The surface covered by this nanobody was a patchwork of helices and loops, with aromatic side chains lying among charged ones. It belonged to a DUF6869 domain-containing protein from Gammaproteobacteria, of which this sequence may be just one domain.

The target: MNALPELVSAYLIHYRSKDDALAWAYEAVDCAMHDLEHGVSLCLALIEAATNDAEIAYVASGPLEDLLTRVGCAAAEALEAPARRSSKVRLALSCVWLSPKASAYKKWYSLTQQYAYKNQGVGF

The starting nanobody: QVQLQESGGGLVQAGGSLRLSCTTSGLTLRIRLMSWFRQAPGEEREFVGAIGRVSDNTDYADSVKGRFTISRDNAKNTFYLQMNSLKTEDTAVYYCAAAEVVSGRGPESYDYWGQGTQVTVSS

In silico complex, binder last:
């Protein structure tokens, strides 16, 4: 079982280099996206480790979307406070593509509207 | 290293139905988006529709909306295109495609392609 910083690093290096030798990181991240606490913690660590918007979108369209789909509304609820504190988390949430039928949809949508509303109220 | 293989093409009469399959293999956890495209002779590849790898979210071209349905079976690493109420203008080579990053509808957004399967709709 690899430590959290090693997994985060391997996942993002795998994206950057497309090195198939790091495929274990994909499997470990996928496995974690079935658990609320571990999945939320890992997604936040991945988002914070991302160095540009493309990497944030990569994390969002993969593990973050998987977490919201598999764990559902509880994951979206757990992401509310991080979304208030971090523009990277807000950007990641805006890159997620959820079905209107998903259990997390209403809460996730509300969080994305808070991001747009807050930007509107601050300078939009 | 992801491989895609289509099956299920053939000849069908207008008004009929056909189901295409696309089997994925290799490092499939890289895939974020699965799509069907089609290409008639002398034309550009045209987006038909897409489905997320994990989410049930789908997107369809206006020309096929209501007639075509994309679905998947993750246990079999396969996704499908169910084509109903077929018209002669649906005649084309159909391709499955996969993307590592969700970025758009154009064929340039897709990293992996199948070889294509012919669908011919006769009147």
């Amino acid at each position: 079982m690899n430590a959290l910083p090693e997994l985060v690093s391997a996942y993002l290096i795998h994206y950057r280099s497309k090195d198939d030798a790091l495929a274990w990181a994909y499997e470990a991240v996928d496995c974690a996206m079935h658990d609320l606490e571990h999945g939320v913690s890992l997604c936040l660590a991945l988002i914070e480790a991302a160095t540009n918007d493309a990497e944030i979108a990569y994390v969002a369209s993969g593990p973050l979307e998987d977490l919201l789909t598999r764990v559902g509304c509880a994951a979206a609820e757990a992401l509310e406070a991080p979304a208030r504190r971090s523009s990277k988390v807000r950007l990641a949430l805006s890159c997620v593509w959820l079905s209107p039928k998903a259990s997390a949809y209403k809460k996730w949508y509300s969080l994305t509207q808070q991001y747009a509303y807050k930007n509107q109220g601050v300078g939009f | 290293q992801v491989q895609l293989q289509e099956s299920g093409g053939g000849l069908v009469q207008a008004g009929g139905s056909l189901r295409l399959s696309c089997t994925t293999s290799g490092l499939t956890l890289r895939i974020r988006l699965m799509s069907w495209f089609r290409q008639a002779p002398g034309e550009e590849r045209e987006f038909v529709g897409a489905i997320g790898r994990v989410s049930d979210n789908t997107d369809y071209a206006d020309s096929v909306k209501g007639r075509f349905t994309i679905s998947r079976d993750n246990a079999k690493n396969t996704f499908y295109l169910q084509m109903n109420s077929l018209k002669t203008e649906d005649t084309a080579v159909y391709y499955c495609a996969a993307a590592e990053v969700v970025s758009g509808r154009g064929p340039e957004s897709y990293d992996y392609w199948g070889q294509g399967t012919q669908v011919t709709v006769s009147s």

Every structure was computed, and so was every verdict on binding; nothing was measured. Residues are numbered sequentially along each chain, without an antibody numbering scheme. Swaps were always made in the binder, and each trial was compared with the parent sequence, the best design up to that point.

## Trial 1

We began with L33E/G52A/D56V. The binder's Leu33, in CDR1, rested on the target's Trp97, while Gly52 and Asp56 in CDR2 grazed Trp97 and Ser99, respectively. The variant was predicted to bind worse and was dropped. It had no reliable pose, though a charged glutamate would plausibly be a poor substitute for leucine against an aromatic ring.

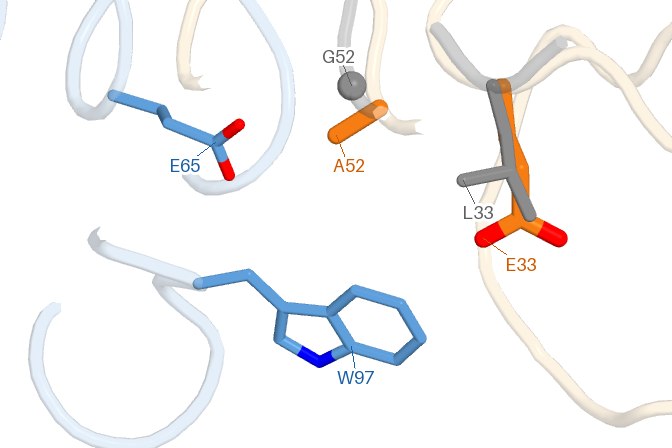
L33E and G52A near the target's Glu65 and Trp97, with old side chains gray, new ones orange and target residues blue. Dashes in these pictures mark polar contacts in a single prediction; a bond that most other predictions lack is treated as absent in the text.

## Trial 2

S109R changed a CDR3 serine that had no steady contact with the target. Predicted binding was far better, and this became the parent sequence. The arginine only brushed the target's Gly121, which hardly explains the gain. The effect may have been indirect: the binder's Ala50 and Asp59 now lay against the target's Phe124, and its Val102 backbone hydrogen-bonded to Ser61.

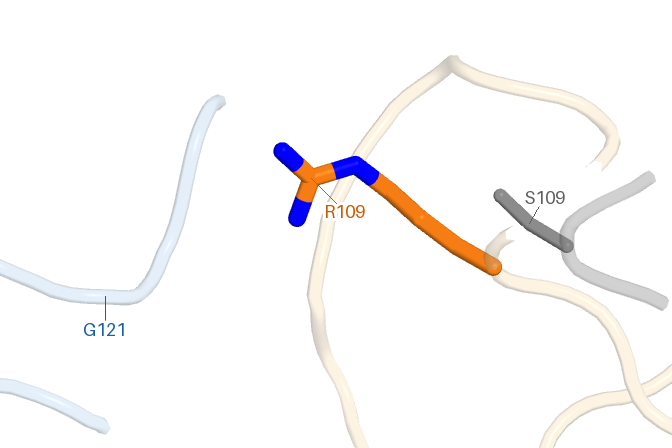
S109R beside the target's Gly121.

## Trial 3

Next came T28W/L29Y/R53K. In CDR1, Thr28 had no lasting contact and Leu29 lay against the target's Tyr26, Glu27 and Asp30. Arg53 in CDR2 formed a salt bridge with the target's Asp66 but sat near its positive Arg70.

This design was predicted to bind better and was carried forward. Trp28 found no steady partner, while Tyr29 packed against the target's His14 and Tyr26 and hydrogen-bonded to His14. Lys53 kept the salt bridge, leaned on Glu65 and bonded to the backbone of Ser61 and Gly62. The added hydrogen bonds may have helped, but no swap was isolated here.

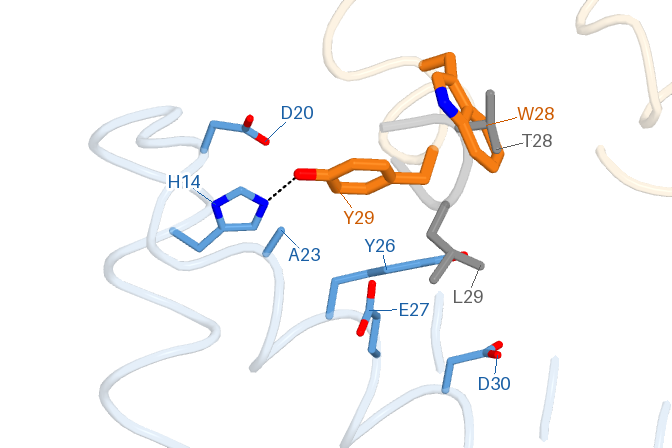
L29Y and T28W with the target's His14, Tyr26, Glu27 and Asp30.

## Trial 4

R32K/V101T/Y112Q involved CDR1 and CDR3. Arg32 hydrogen-bonded to the target's Tyr11 and the Tyr58 backbone, Val101 sat on Ala57 and Tyr58, and Tyr112 grazed Lys18. The result was predicted to bind far worse, so the parent sequence stayed. No dependable pose emerged. One possible cost was putting threonine's hydroxyl on a nonpolar patch.

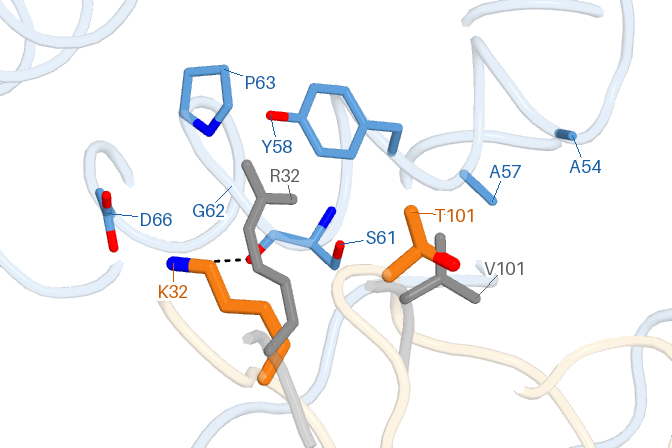
R32K and V101T by the target's Ala57, Tyr58 and Ser61.

## Trial 5

G52M put a long side chain on a CDR2 glycine that just reached the target's Trp97. Predicted binding became far worse, and the swap was discarded. The complex could not be modelled with confidence; perhaps methionine had no room, or the loop needed glycine's backbone freedom.

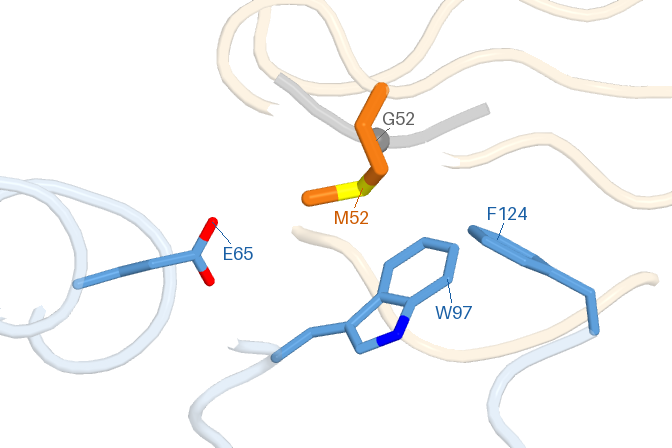
G52M near the target's Glu65, Trp97 and Phe124.

## Trial 6

In Y29P/R30L/T58L, Tyr29 had been engaging the target's His14 and Tyr26, and Thr58 in CDR2 skimmed Trp97. Arg30 in CDR1 bonded to the backbone of His14 and Tyr15, despite lying near the positive Lys18.

The variant was predicted to bind worse and was set aside. Pro29 retained only Tyr26, Leu30 lay against the target's Lys18 and Tyr58, and Leu58 still only skimmed Trp97. Losing the hydrogen bonds probably outweighed any relief from charge repulsion.

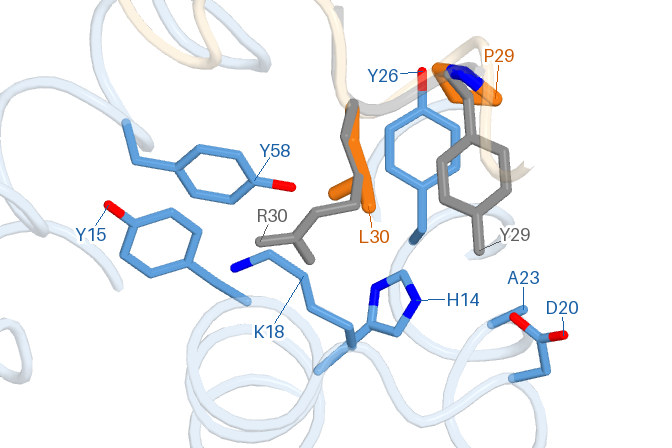
R30L and Y29P among the target's His14, Tyr15, Lys18 and Tyr26.

## Trial 7

D56Y/S103Y introduced two tyrosines. Asp56 had a hydrogen bond to the target's Ser99, and Ser103 in CDR3 paired backbone to backbone with Gly123. Binding was predicted to be far worse, leaving the parent sequence in place. Tyr103 settled on the target's Ala57 and Phe124, but Tyr56 had no stable contact, and the binder's Asn57 lost its bond to the Trp97 backbone. The new packing apparently could not replace those polar links.

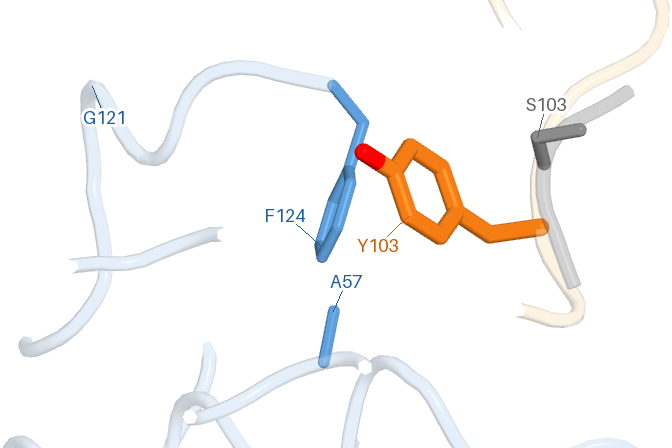
S103Y with the target's Ala57, Gly121 and Phe124.

## Trial 8

Y29F/I51F/N57T removed the hydroxyl from Tyr29, which bonded to the target's His14, and enlarged Ile51, at the fringe of Trp97. It also replaced Asn57 in CDR2, which bonded to the backbone of Trp97 and Ser99. This variant was predicted to bind far worse and went no further. Lost hydrogen bonds or crowding could have been responsible, but there was no trustworthy pose to inspect.

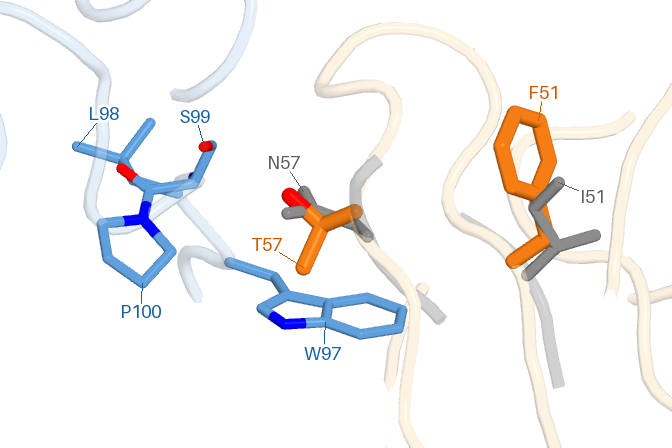
N57T and I51F along the target's Trp97, Leu98 and Ser99.

## Trial 9

R32H/V101I changed the arginine bonded to the target's Tyr11 and Tyr58, and the valine resting on Ala57 and Tyr58. The pair was predicted to bind better and entered the parent sequence. His32 gave up those bonds and packed against the target's Tyr58, Ser61 and Gly62, while Ile101 extended to Ala54. A larger hydrophobic side chain plausibly suited this alanine-rich helix face, though either swap could have supplied the gain.

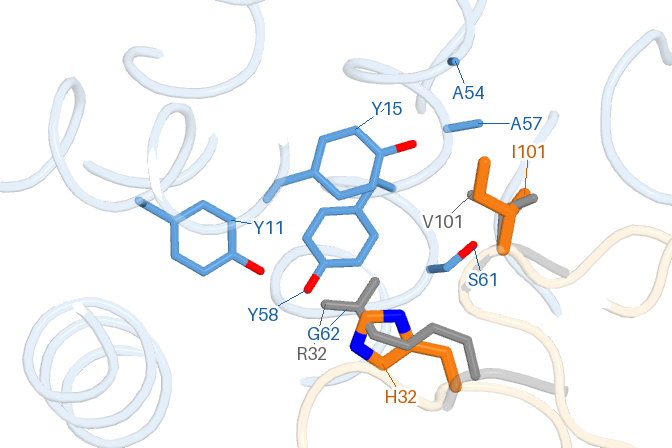
R32H and V101I against the target's Ala54, Ala57, Tyr58 and Ser61.

## Trial 10

L27F/V54S/S103F made one swap in each CDR. Leu27 lay against the target's Lys18 and Asp20, Val54 rested on Thr69, and Ser103 had its backbone bond to Gly123. The combination was predicted to bind worse and was not kept. Phe27 had the same partners as leucine, Phe103 met the target's Ala57, Asn119 and Val122, and Ser54 merely brushed Ser99. Giving up the Thr69 contact may have contributed.

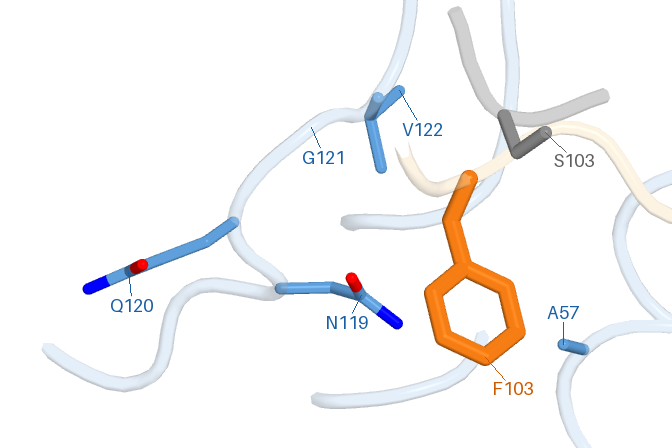
S103F near the target's Ala57, Asn119 and Val122.

## Trial 11

Then came L33F/D59F/Y112D. Leu33 and CDR2's Asp59 both touched the target's Trp97 and Phe124, while Tyr112 was at the edge of Lys18. Far worse binding was predicted, and the parent sequence stood. Two extra rings might have crowded the target's aromatic pair, but the pose was too uncertain to tell.

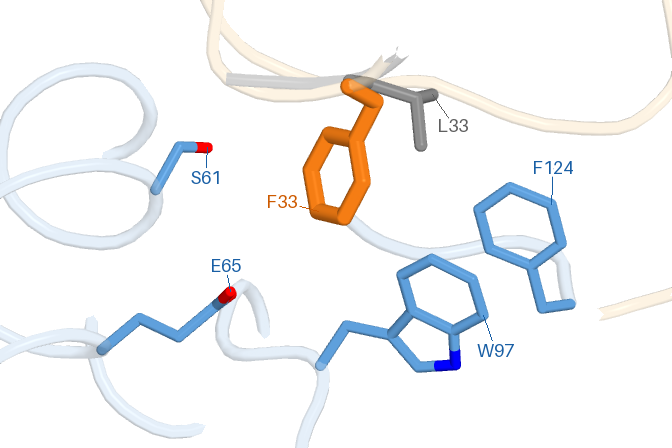
L33F, laid onto the earlier design's pose, with the target's Ser61, Glu65, Trp97 and Phe124.

## Trial 12

L27Q/S103F again replaced the leucine beside the target's Lys18 and Asp20 and the serine paired with Gly123. The design was predicted to bind better and became the parent sequence. Gln27 hydrogen-bonded to the target's Asp20 and the Lys18 backbone, and Phe103 rested on Val122. An amide likely suited that charged loop better than leucine, whose side chain cannot form hydrogen bonds.

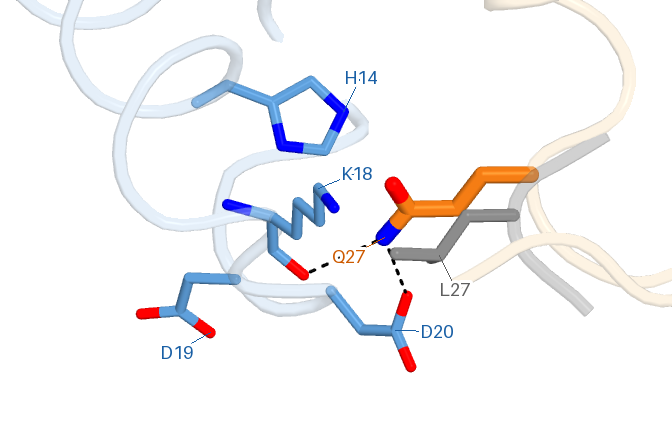
L27Q beside the target's Lys18, Asp19 and Asp20.

## Trial 13

L33F/N57S altered two neighbors of the target's Trp97: Leu33, which also touched Phe124, and Asn57, which bonded to the backbone of Trp97 and Ser99. The variant was predicted to bind far worse and was dropped. Ser57 preserved both bonds, but Phe33 lost Phe124, and the binder's Lys53 lost its bonds to Ser61 and Gly62. The larger ring may have shifted the fit.

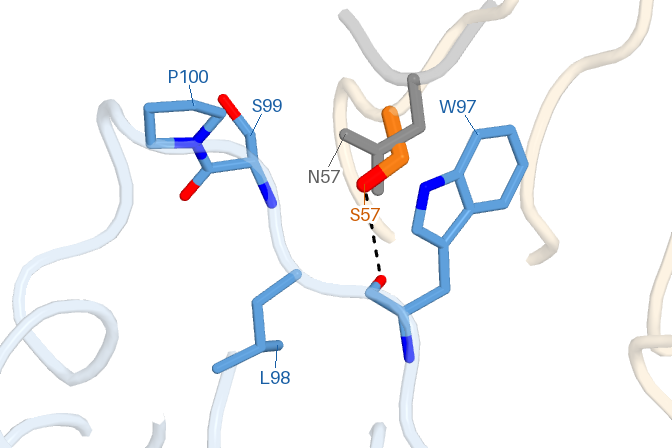
N57S along the target's Trp97, Leu98 and Ser99.

## Trial 14

Q27F/M34L exchanged the glutamine bonded to the target's Lys18 and Asp20, along with a CDR1 methionine that made no steady contact. Predicted binding was worse, and neither swap was retained. Leu34 also lacked a steady contact. Phe27 touched the glutamine's partners without hydrogen-bonding to them, the likeliest cost.

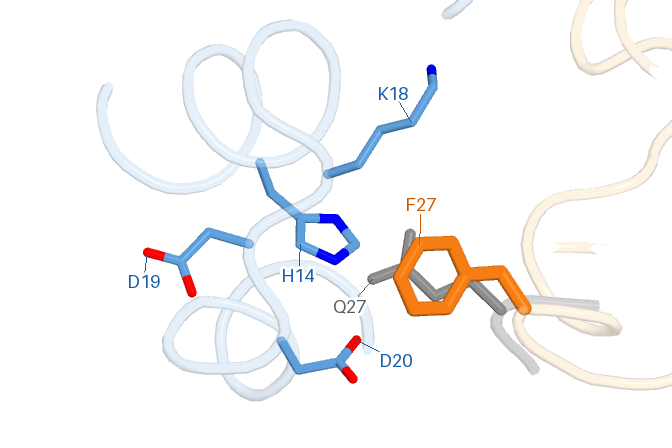
Q27F beside the target's Lys18 and Asp20.

## Trial 15

F103G removed the ring resting on the target's Val122. The variant was predicted to bind about as well, and the parent sequence was unchanged. Gly103 grazed the target's Gly121, Val122 and Phe124, while the binder's Val102 took over the packing against Val122. The ring thus seemed dispensable, pointing to Gln27 as the likelier source of the gain in trial 12.

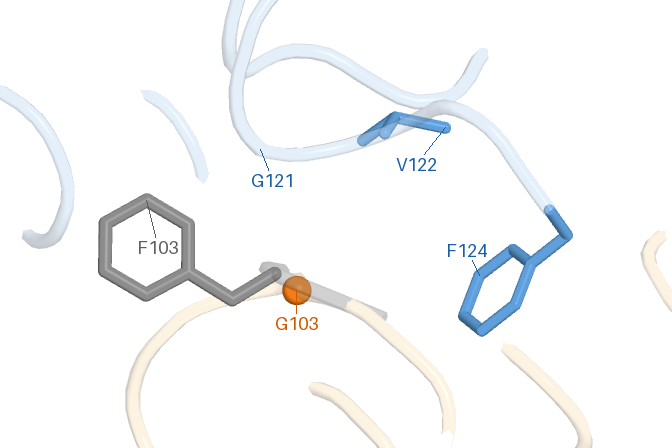
F103G near the target's Gly121, Val122 and Phe124.

## Trial 16

Q27F/M34L/V54S repeated trial 14's pair and added a swap at Val54, by now only skimming the target's Thr69 and Ser99. This was predicted to bind far worse and was discarded. Phe27 again lacked glutamine's bonds, Ser54 had no steady partner, and the binder's Tyr29 lost its bond to His14. The steeper drop suggests that valine mattered more than its faint contacts implied.

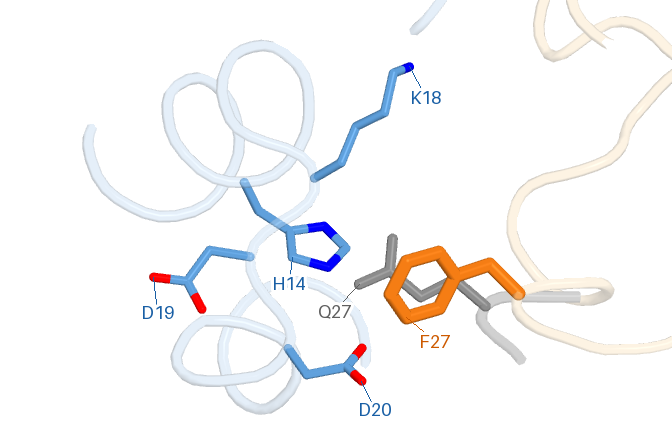
Q27F with the target's His14, Lys18 and Asp20.

## Trial 17

K53R restored the starting residue where lysine formed salt bridges with the target's Glu65 and Asp66 and bonded to the backbone of Ser61 and Gly62. Predicted binding was essentially unchanged, so lysine stayed. Arg53 kept the Asp66 bridge and bonded to the target's Tyr26, but approached Arg70. Either positive residue appeared to serve this acidic patch.

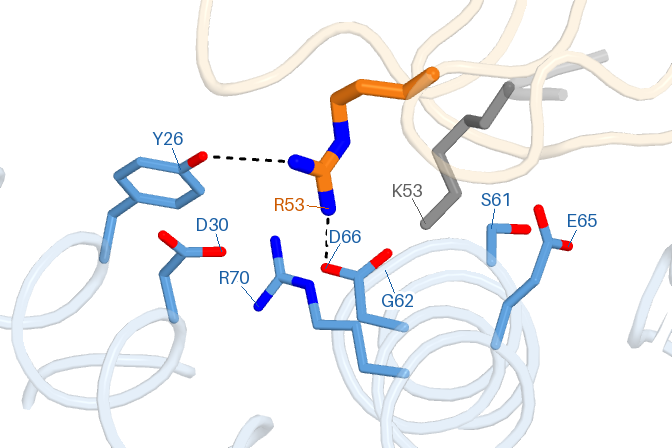
K53R among the target's Tyr26, Glu65, Asp66 and Arg70.

## Trial 18

L33W enlarged the leucine lying against the target's Trp97 and Phe124. The swap was predicted to bind far worse and was not adopted. Trp33 touched the target's Trp97 and hydrogen-bonded to Glu65, but lost Phe124. Meanwhile the binder's Lys53 lost its packing against Glu65 and its bonds to Ser61 and Gly62. As with phenylalanine, extra bulk seems to have displaced a useful neighbor.

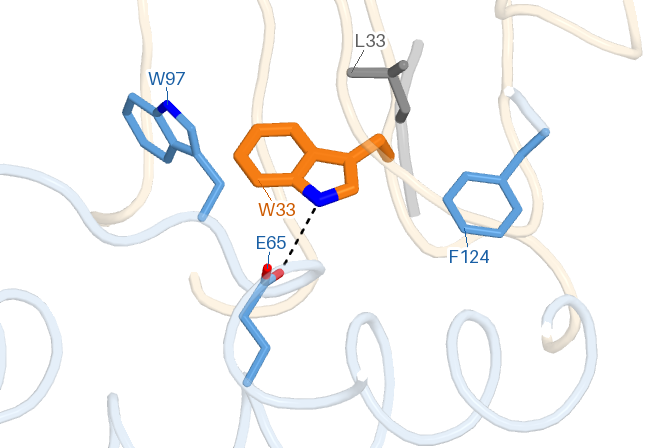
L33W with the target's Glu65, Trp97 and Phe124.

## What this target wants

The best design came from trial 12 and carried L27Q/T28W/L29Y/R32H/R53K/V101I/S103F/S109R. It had a confidently modelled interface and was predicted to bind far better than the starting nanobody.

Its sequence: QVQLQESGGGLVQAGGSLRLSCTTSGQWYRIHLMSWFRQAPGEEREFVGAIGKVSDNTDYADSVKGRFTISRDNAKNTFYLQMNSLKTEDTAVYYCAAAEIVFGRGPERYDYWGQGTQVTVSS

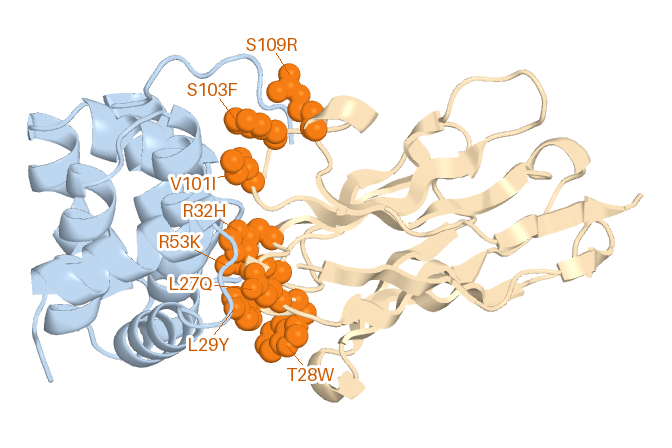
The final complex, with the target pale blue, the binder pale orange and side chains that differ from the start as orange spheres.

The predictions favored hydrogen-bonding side chains in CDR1: Gln27, Tyr29 and Arg30 facing the target's His14, Tyr15, Lys18 and Asp20. In CDR2 they favored a positive residue at 53 for the target's Asp66, and keeping Asp56 and Asn57 against its Trp97 to Ser99 loop.

For packing, they favored the binder's Leu33 on the target's Trp97 and Phe124, with His32 and a hydrophobic Ile101 around the target's Tyr58. The binder's Val102 touched Ser61, Trp97 and Phe124 but was never varied. Arg109 gave a large predicted gain with little direct contact, while position 103 tolerated glycine. Many of these preferences rest on grouped swaps and remain tentative.

The clearest things to avoid were bulky side chains at binder positions 33 and 52. The predictions also leaned against serine at 54, and against trading the hydrogen bonds of CDR1 residues 27, 29 and 30 for nonpolar contact.